Client: I am looking at a minibinder against a bacterial NAD kinase. What chemical problem does the site pose?

Consultant: A target helix displays greasy side chains among charged ones, with a loop and a strand alongside. A binder has to cover the nonpolar surface while leaving the charges access to water or a partner. All structures and outcomes here are computed, not measured.

Client: The target sequence is: MARALSGKNRKLRRILVCLRRGKPGAVEVAMVLKSIFRQAGVAATWVSESGLARARHANIDAVVIGGGDGTMLHAAQATIGWGIPLLGINLGSLGFLTSIKAGELRRVLPAILEGRYGVSARTVLSARLSGSDRTWSALNEVSVSPSGGQLMVRVRVKVGEEVLTEYHADGLLVASPTGSTAYSLSAGGPLVSPRARAMVLTPVCAHAMAQRPVVVGEQEGVELSLSEGEPGGVVRLDGKKVGRLTRGKHLRVSVGRPVVRLMHPEGFGFYGLARQKLGWSGAAGVTR

The starting binder is: MSLKEYNDKLVIEFLDRFVKHLREAVRRGESPFSRRVNRRVYRKVIRKMKKMLPKEDYRRIRKELKKFFREFEDIVYDYLVR

This is the structural model for those sequences.
């Protein structure tokens, strides 16, 4: 066969399932998923969150994750490089990374299993500390925060070869477009389309109005270093500590390949979701 | 409808009743992770289905529902309990 069938995605036949432990709602969802998969002829393999990264994934069509955005973030990291899309089922309030509410499963999931879905490819950030061979990926953000009991950190930023500024703040975020809805948003950064290939420099609780967020395009990397006299900074990717920024070292962050794929129902849209979650409707959309 | 379609409807009926009764138990403060609670709910639903269905239909589906429930228990206790 030389080409795919027109008008439809591939049907989902082999699925890994990972639901957040200890959530009462997950028990009900497990029963519902088992019934849907039985009826659709889907082979499901169940895995724990801690076992996900080591799971066999040859011939897996999708990974179904039950939880919130934090669970999705963990799953994206655990499955990075697999090339397999993630489908998020929210066990509570709908987040930015989940696309199906638990109560919608029986109405929505069967069509998805039959190929009626979309996929959102998500830019990740690539981060490397100088003197290290390791490269890390972040779906949401890379951060530098104070260490050793300090309340603030001073971080010098270069964009390409140019010095941009020194941020004096509770921390500095480098957010992906996906991460623009997470910590960066709370810190005053702009909302960015998940289709964009850019990153956002967002200071956390700076002396505010003089140090605005800055959007940097994909063709430029950013280099973070400590200002002279700073004792050190804690480097986190997606909220997890991966190392320290120390004197004489640099942290480079760039726009990476879009290796995370988030699956969603047909008709699901980022901007509609953002409108709902951020209350931007002007009230018109909430009265239907 | 085919026999398969009918049997699938019976499994869905079981599911709907099980979920309803489990939710009621949780509202009363019982744990959905309790094997005792889940088995009590299972037995309650099965008893009701036995009374509601023709004997032939119940006999045909009861083994499949027991297998379905045992597999569900394995999922809960292997993957969902903290």
């Amino acid at each position: 066969m030389a080409r795919a069938l027109s008008g439809k995605n591939r049907k989902l036949r082999r699925i890994l399932v990972c639901l957040r432990r200890g959530k009462p709602g997950a028990v009900e969802v497990a029963m519902v998923l088992k019934s849907i998969f039985r009826q659709a002829g889907v082979a499901a393999t169940w895995v724990s969150e801690s076992g996900l990264a080591r799971a066999r994934h040859a011939n897996i069509d999708a990974v179904v994750i039950g939880g919130g955005d934090g669970t999705m973030l963990h799953a994206a990291q655990a499955t990075i490089g697999w090339g397999i899309p993630l489908l998020g089922i929210n066990l509570g309030s709908l987040g930015f990374l989940t696309s199906i509410k638990a109560g919608e499963l029986r109405r929505v999931l069967p069509a998805i299993l039959e190929g009626r879905y979309g996929v959102s490819a998500r830019t990740v950030l690539s981060a490397r500390l100088s003197g290290s061979d390791r490269t890390w990926s972040a779906l949401n953000e890379v951060s530098v925060s104070p260490s050793g009991g300090q309340l603030m950190v001073r971080v010098r930023v270069k964009v390409g070869e140019e010095v941009l500024t020194e941020y004096h703040a509770d921390g500095l975020l480098v957010a992906s477009p996906t991460g623009s809805t997470a910590y960066s948003l709370s810190a005053g950064g702009p909302l960015v389309s998940p289709r964009a290939r850019a990153m956002v420099l967002t200071p956390v609780c700076a002396h505010a109005m003089a140090q605005r967020p800055v959007v940097v395009g994909e063709q430029e990397g950013v280099e973070l270093s400590l200002s002279e006299g700073e004792p050190g900074g804690v480097v986190r990717l997606d909220g997890k500590k991966v190392g320290r920024l120390t004197r004489g070292k640099h942290l480079r962050v760039s726009v990476g390949r879009p290796v995370v794929r988030l699956m969603h129902p047909e008709g699901f849209g980022f901007y509609g979701l953002a409108r709902q979650k951020l209350g931007w409707s002007g009230a018109a959309g909430v009265t239907r | 409808m085919s026999l398969k379609e009918y049997n699938d409807k019976l499994v869905i009926e079981f599911l709907d009743r099980f979920v309803k009764h489990l939710r009621e138990a949780v509202r009363r403060g019982e744990s959905p992770f309790s094997r005792r609670v889940n088995r009590r709910v299972y037995r309650k639903v099965i008893r009701k289905m036995k009374k509601m269905l023709p004997k032939e239909d119940y006999r045909r589906i009861r083994k499949e529902l027991k297998k379905f429930f045992r597999e569900f228990e394995d999922i809960v206790y292997d993957y969902l309990v903290r």

True or false: the binder variant Leu15Lys + Phe72Glu would outperform the start.

Consultant: False, it is predicted to do far worse. In the start, Leu15 on the binder's first helix lies against target Met31, Val32, Ser35 and Arg106, while Phe72 on its third helix covers target Val27 and Met31. The variant has no reliable placement. Burying charges probably costs too much, though the two mutations cannot be judged separately. The start remains the running best.

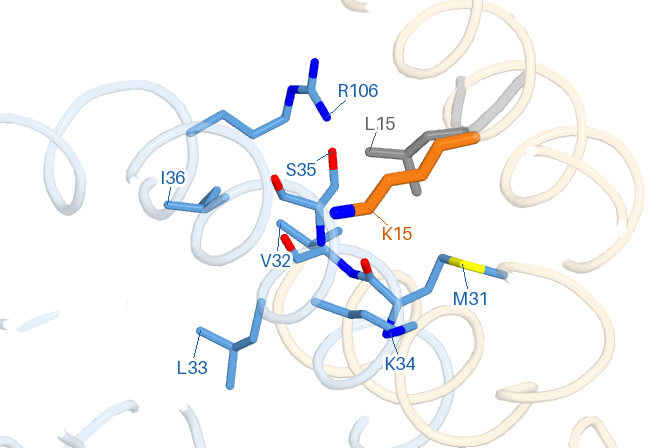
Leu15Lys overlaid on the earlier pose near target Met31, Val32, Ser35 and Arg106, with the old side chain gray, the new one orange and target residues blue. Dashes in these pictures mark polar contacts in a single prediction; the text counts only contacts that most of the models share.

Client: Is Tyr79Gln + Leu80Glu a gain or a loss for binding?

Consultant: A large predicted loss, with no dependable binding mode. Late in the third helix, binder Tyr79 rests on target Trp46, Val47 and Ser48 and hydrogen-bonds to the Trp46 backbone. Binder Leu80 nestles against target Leu19, Ala26 and Val27. Making both more polar plausibly undoes that anchor.

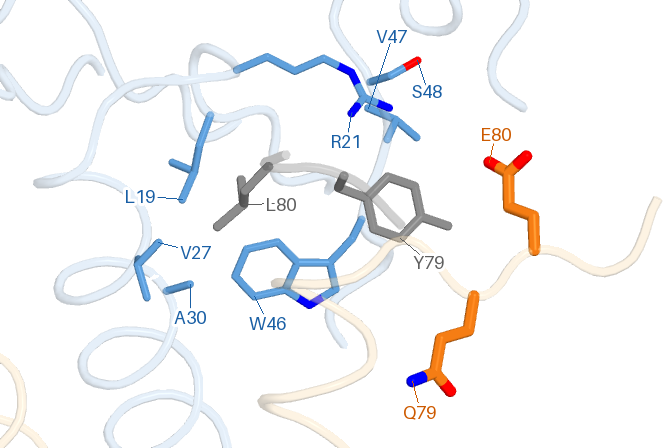
Tyr79Gln + Leu80Glu overlaid on the earlier pose, with target Leu19, Val27, Trp46, Val47 and Ser48.

Client: Verdict on Leu15Tyr?

Consultant: Strongly detrimental in the prediction. Leucine fits against the target helix around Met31 and Val32, whereas the tyrosine variant cannot be placed with confidence. I infer that there is too little room for the ring.

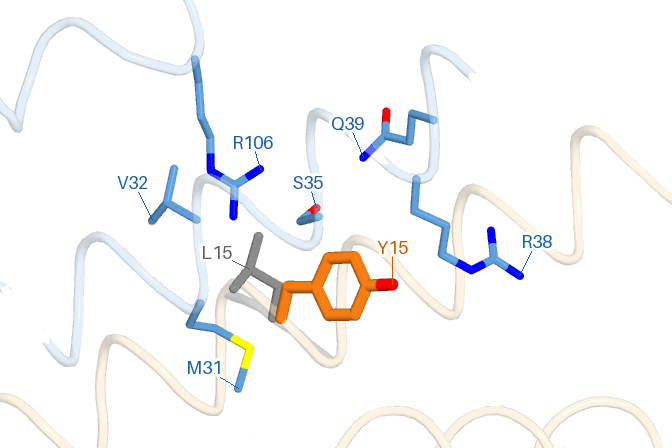
Leu15Tyr with target Met31, Val32, Ser35 and Arg106.

Client: True or false: Val81Tyr would beat the running best.

Consultant: False, it is expected to fall far behind. Val81, in the binder's tail, hydrogen-bonds through its backbone to target Arg21, and the variant has no convincing pose. Tyrosine offers the same backbone, so that contact does not explain the loss.

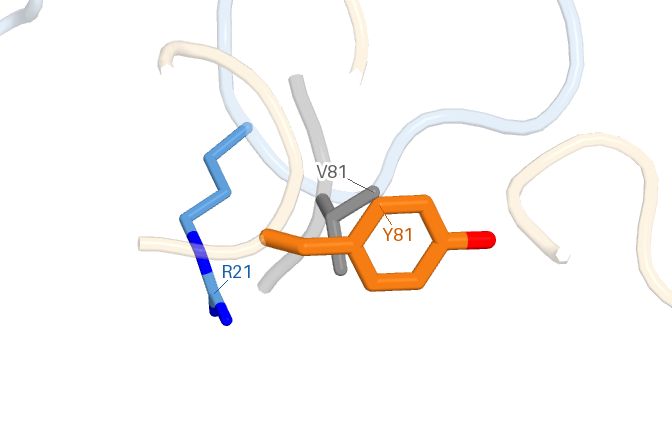
Val81Tyr with target Arg21.

Client: Would you call Arg23Tyr + Leu80Val a gain or a loss?

Consultant: A heavy computed loss, leaving the docking uncertain. Arg23 on the binder's first helix forms a salt bridge with target Glu28, which tyrosine cannot do. Valine also has less reach than Leu80 toward target Leu19, Ala26 and Val27. Either mutation, or both, could be responsible.

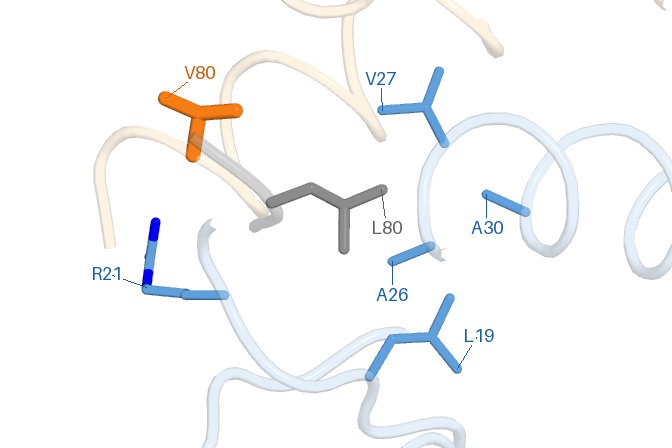
Leu80Val overlaid on the earlier pose, with target Leu19, Ala26 and Val27.

Client: Your verdict on Val19Ile?

Consultant: Beneficial, as predicted, and it becomes the running best. This first-helix position leans on target Glu28 both before and after. Isoleucine adds one carbon, which may cover the nonpolar stem of the glutamate more fully.

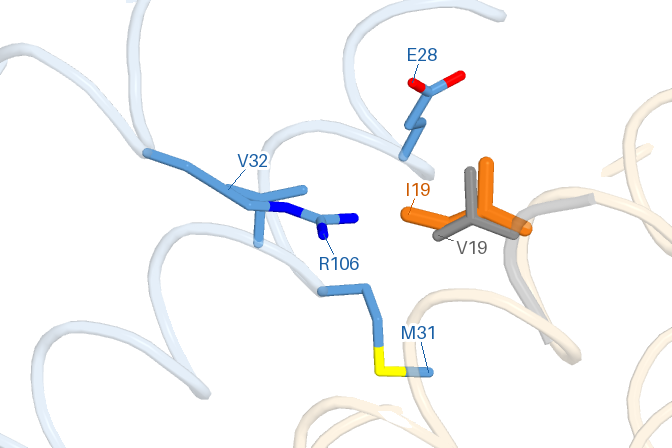
Val19Ile with target Glu28, Met31, Val32 and Arg106.

Client: With Val19Ile carried forward, true or false: adding Ile12Lys would improve binding.

Consultant: False, predicted binding is far worse, with no trustworthy pose. Ile12 on the binder's first helix only grazes target Ser35, Gln39 and Arg106, so lost packing explains little. A positive charge near that arginine may be repelled.

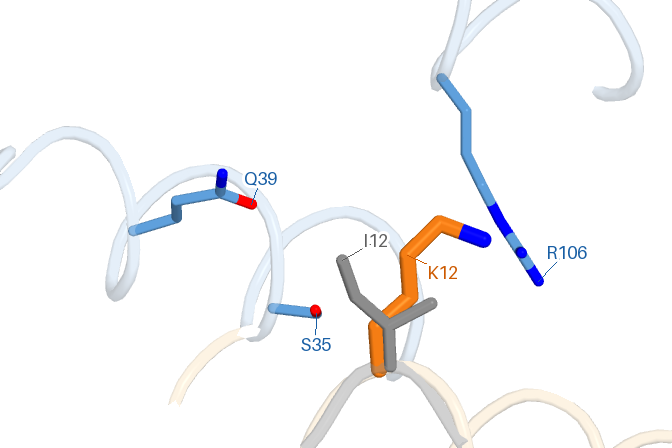
Ile12Lys overlaid on the earlier pose, with target Ser35, Gln39 and Arg106.

Client: Gain or loss for Leu80Ile?

Consultant: A loss in the modelling. Isoleucine still meets target Leu19, Ala26 and Val27 and keeps the backbone hydrogen bond to target Gly22, but binder Arg82 no longer rests on that glycine. Branching nearer the backbone may nudge the tail. Leucine stays.

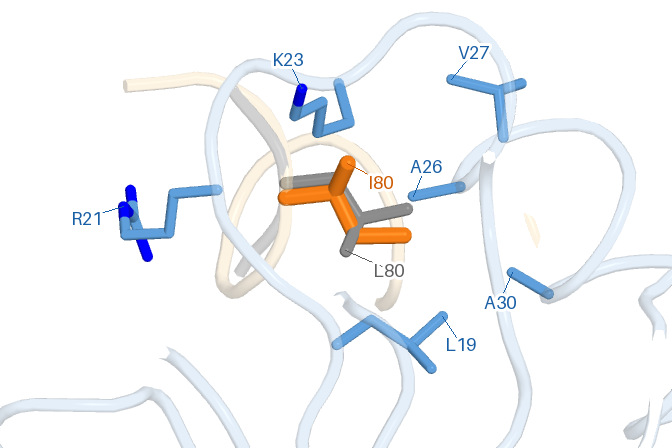
Leu80Ile with target Leu19, Arg21, Ala26 and Val27.

Client: Verdict on Glu64Tyr?

Consultant: Predicted to be very detrimental. Glu64 on the binder's third helix pairs with target Arg38, and with tyrosine no clear complex emerges. The likely cause is trading a salt bridge for a bulky neutral ring.

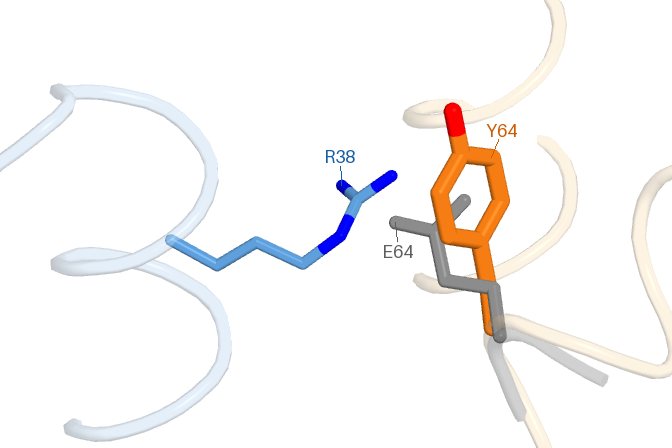
Glu64Tyr overlaid on the earlier pose, with target Arg38.

Client: True or false: Phe72Tyr would outperform the running best.

Consultant: False, it is computed to underperform badly, without a settled position on the target. Binder Phe72 covers target Val27 and Met31, and tyrosine adds only a hydroxyl. That group may be crowded or buried without a partner. A need for nonpolar character would also fit the earlier round with glutamate here.

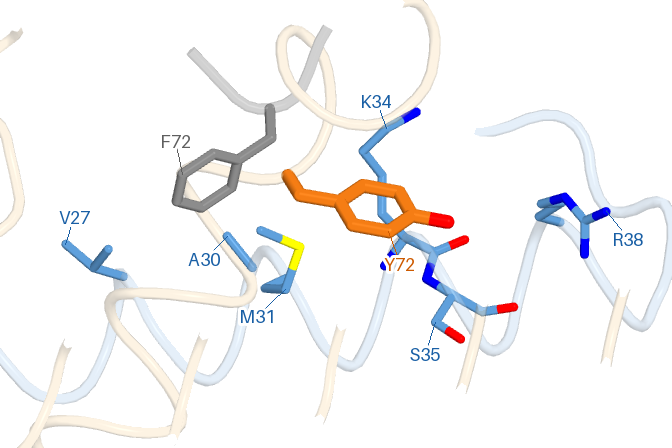
Phe72Tyr overlaid on the earlier pose, with target Val27, Ala30, Met31 and Lys34.

Client: Does Lys4Leu + Val81Phe come out as a gain or a loss?

Consultant: A large predicted loss, and the pose becomes unreliable. Lys4, early in the binder's first helix, merely brushes target Gln39, while binder Val81 makes its backbone bond to target Arg21. Since tyrosine alone at position 81 also fares badly, I suspect the ring, but this round does not clear Lys4Leu.

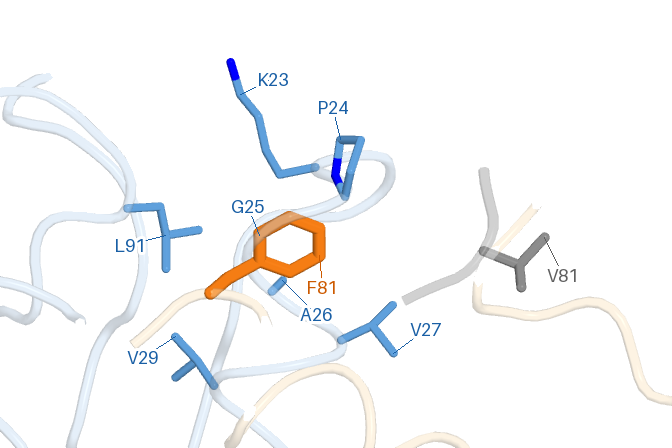
Val81Phe overlaid on the earlier pose, with target Lys23, Pro24, Ala26 and Val27.

Client: What is the verdict on Phe14Tyr?

Consultant: Severely detrimental, by the prediction. In the running best, Phe14 on the first helix touches target Met31, while the variant has no credible bound arrangement. The hydroxyl may sit poorly by the methionine or disturb the binder's own packing.

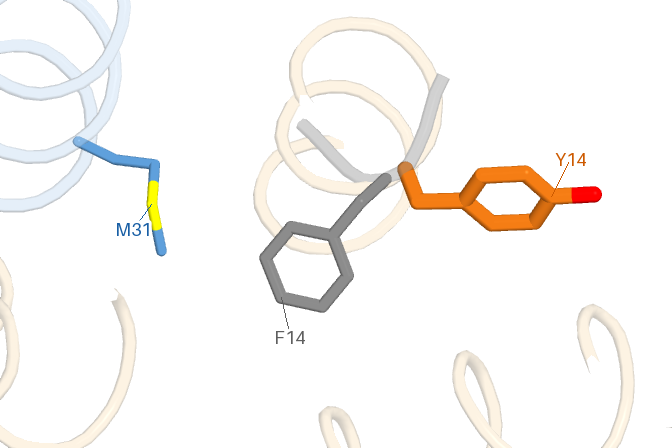
Phe14Tyr overlaid on the earlier pose, with target Met31.

Client: True or false: Phe14Arg would bind better than the running best.

Consultant: False, it is predicted to bind far worse, again with no firm placement. Arginine puts a charge where the phenyl ring meets target Met31. Both replacements add polarity, which suggests this position needs to stay nonpolar.

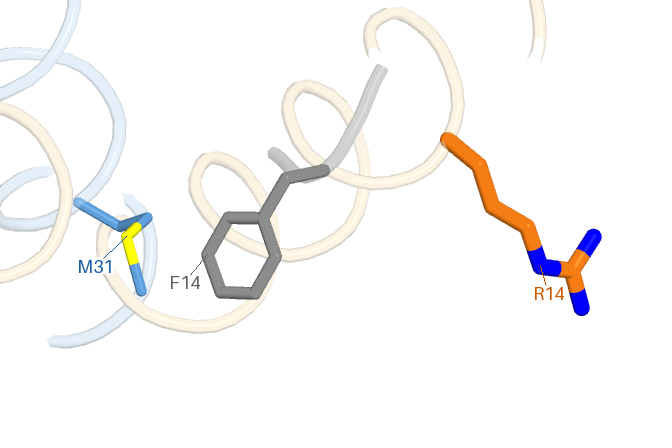
Phe14Arg overlaid on the earlier pose, with target Met31.

Client: Is Phe33Asp a gain or a loss, in your view?

Consultant: A steep modelled loss. From a binder loop, Phe33 spreads across target Gly22, Lys23, Pro24 and Val27. With aspartate, the binder finds no assured fit. Aromatic rings sit well on proline and exposed backbone, and a short, water-loving carboxylate probably cannot substitute.

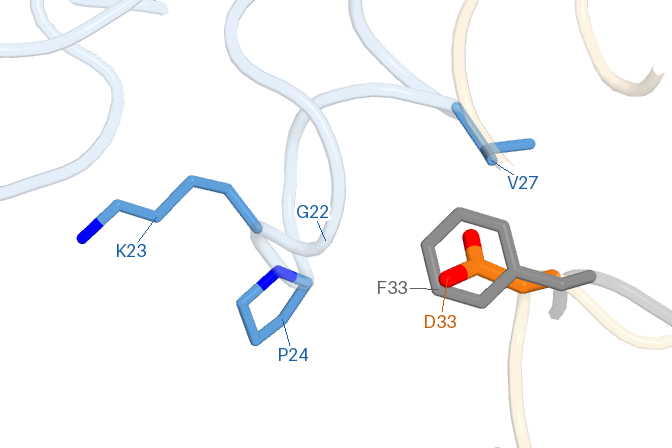
Phe33Asp with target Gly22, Lys23, Pro24 and Val27.

Client: Verdict on Arg62Lys + Asp78Asn?

Consultant: Beneficial in the prediction, so both join Val19Ile in the running best. Both lie on the third helix. Position 62 has no lasting target contact with either side chain, and position 78 keeps its backbone hydrogen bond to target Arg21. Binder Arg82 loses its contact with target Gly22, as it does with Leu80Ile, so that loss alone need not spoil a design. The contacts do not explain this gain, and neither mutation can take the credit alone.

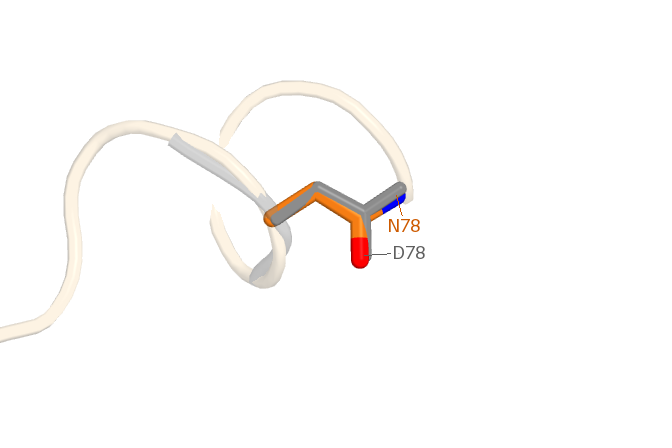
Asp78Asn, with no target residue near enough to be drawn.

Client: True or false: adding Leu15Ala would outperform that running best.

Consultant: True, it is predicted to do better, and it is kept. Leucine touches target Met31, Val32 and Arg106 in the preceding design. Alanine keeps only Met31, but binder Ile19 now reaches that methionine too. A smaller side chain may let the helices settle together, which would fit the poor results with tyrosine and with the lysine-containing pair.

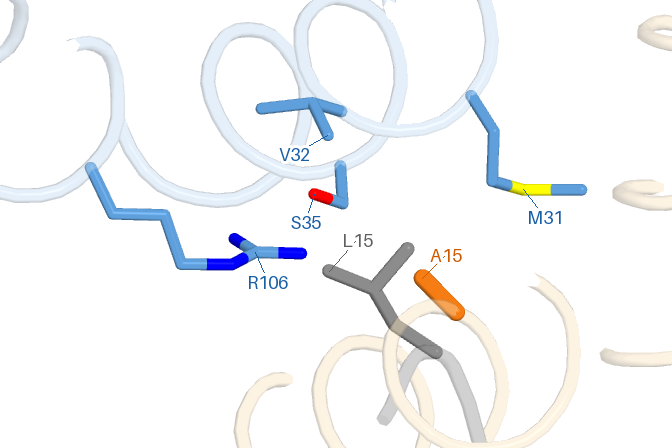
Leu15Ala with target Met31, Val32, Ser35 and Arg106.

Client: Which design is best overall?

Consultant: The one carrying Leu15Ala + Val19Ile + Arg62Lys + Asp78Asn. It is predicted to bind far better than the start, with a confidently modelled interface.

Its sequence is: MSLKEYNDKLVIEFADRFIKHLREAVRRGESPFSRRVNRRVYRKVIRKMKKMLPKEDYRRIKKELKKFFREFEDIVYNYLVR

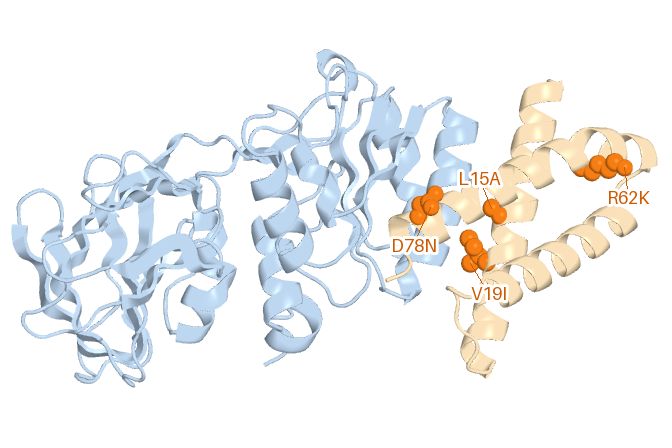
The whole final complex, with the target pale blue, the binder pale orange and side chains that differ from the start as orange spheres.

Client: So what does this target want from a binder?

Consultant: The predictions favor a closely fitted nonpolar face over target Val27 and Met31. On the binder, that means phenylalanine at 14 and 72, a small alanine at 15 and isoleucine at 19, with Phe18 and Phe68 also in contact but never varied. Toward the target's loop and strand, they favor binder Phe33 and Leu80, and probably Tyr79, which is changed only in a pair.

Around that face, the modelled charges are matched: binder Asp8 and Glu64 with target Arg38, binder Asp16 with target Arg106, binder Arg23 with target Glu28, and binder Glu71 with target Lys34. Of these, only Glu64 is tested alone.

The predictions argue against added polarity at binder positions 14, 33 and 72, lysine at 12, and aromatic rings at 15, 64 and 81. At position 80, even the change in shape from leucine to isoleucine is expected to weaken binding.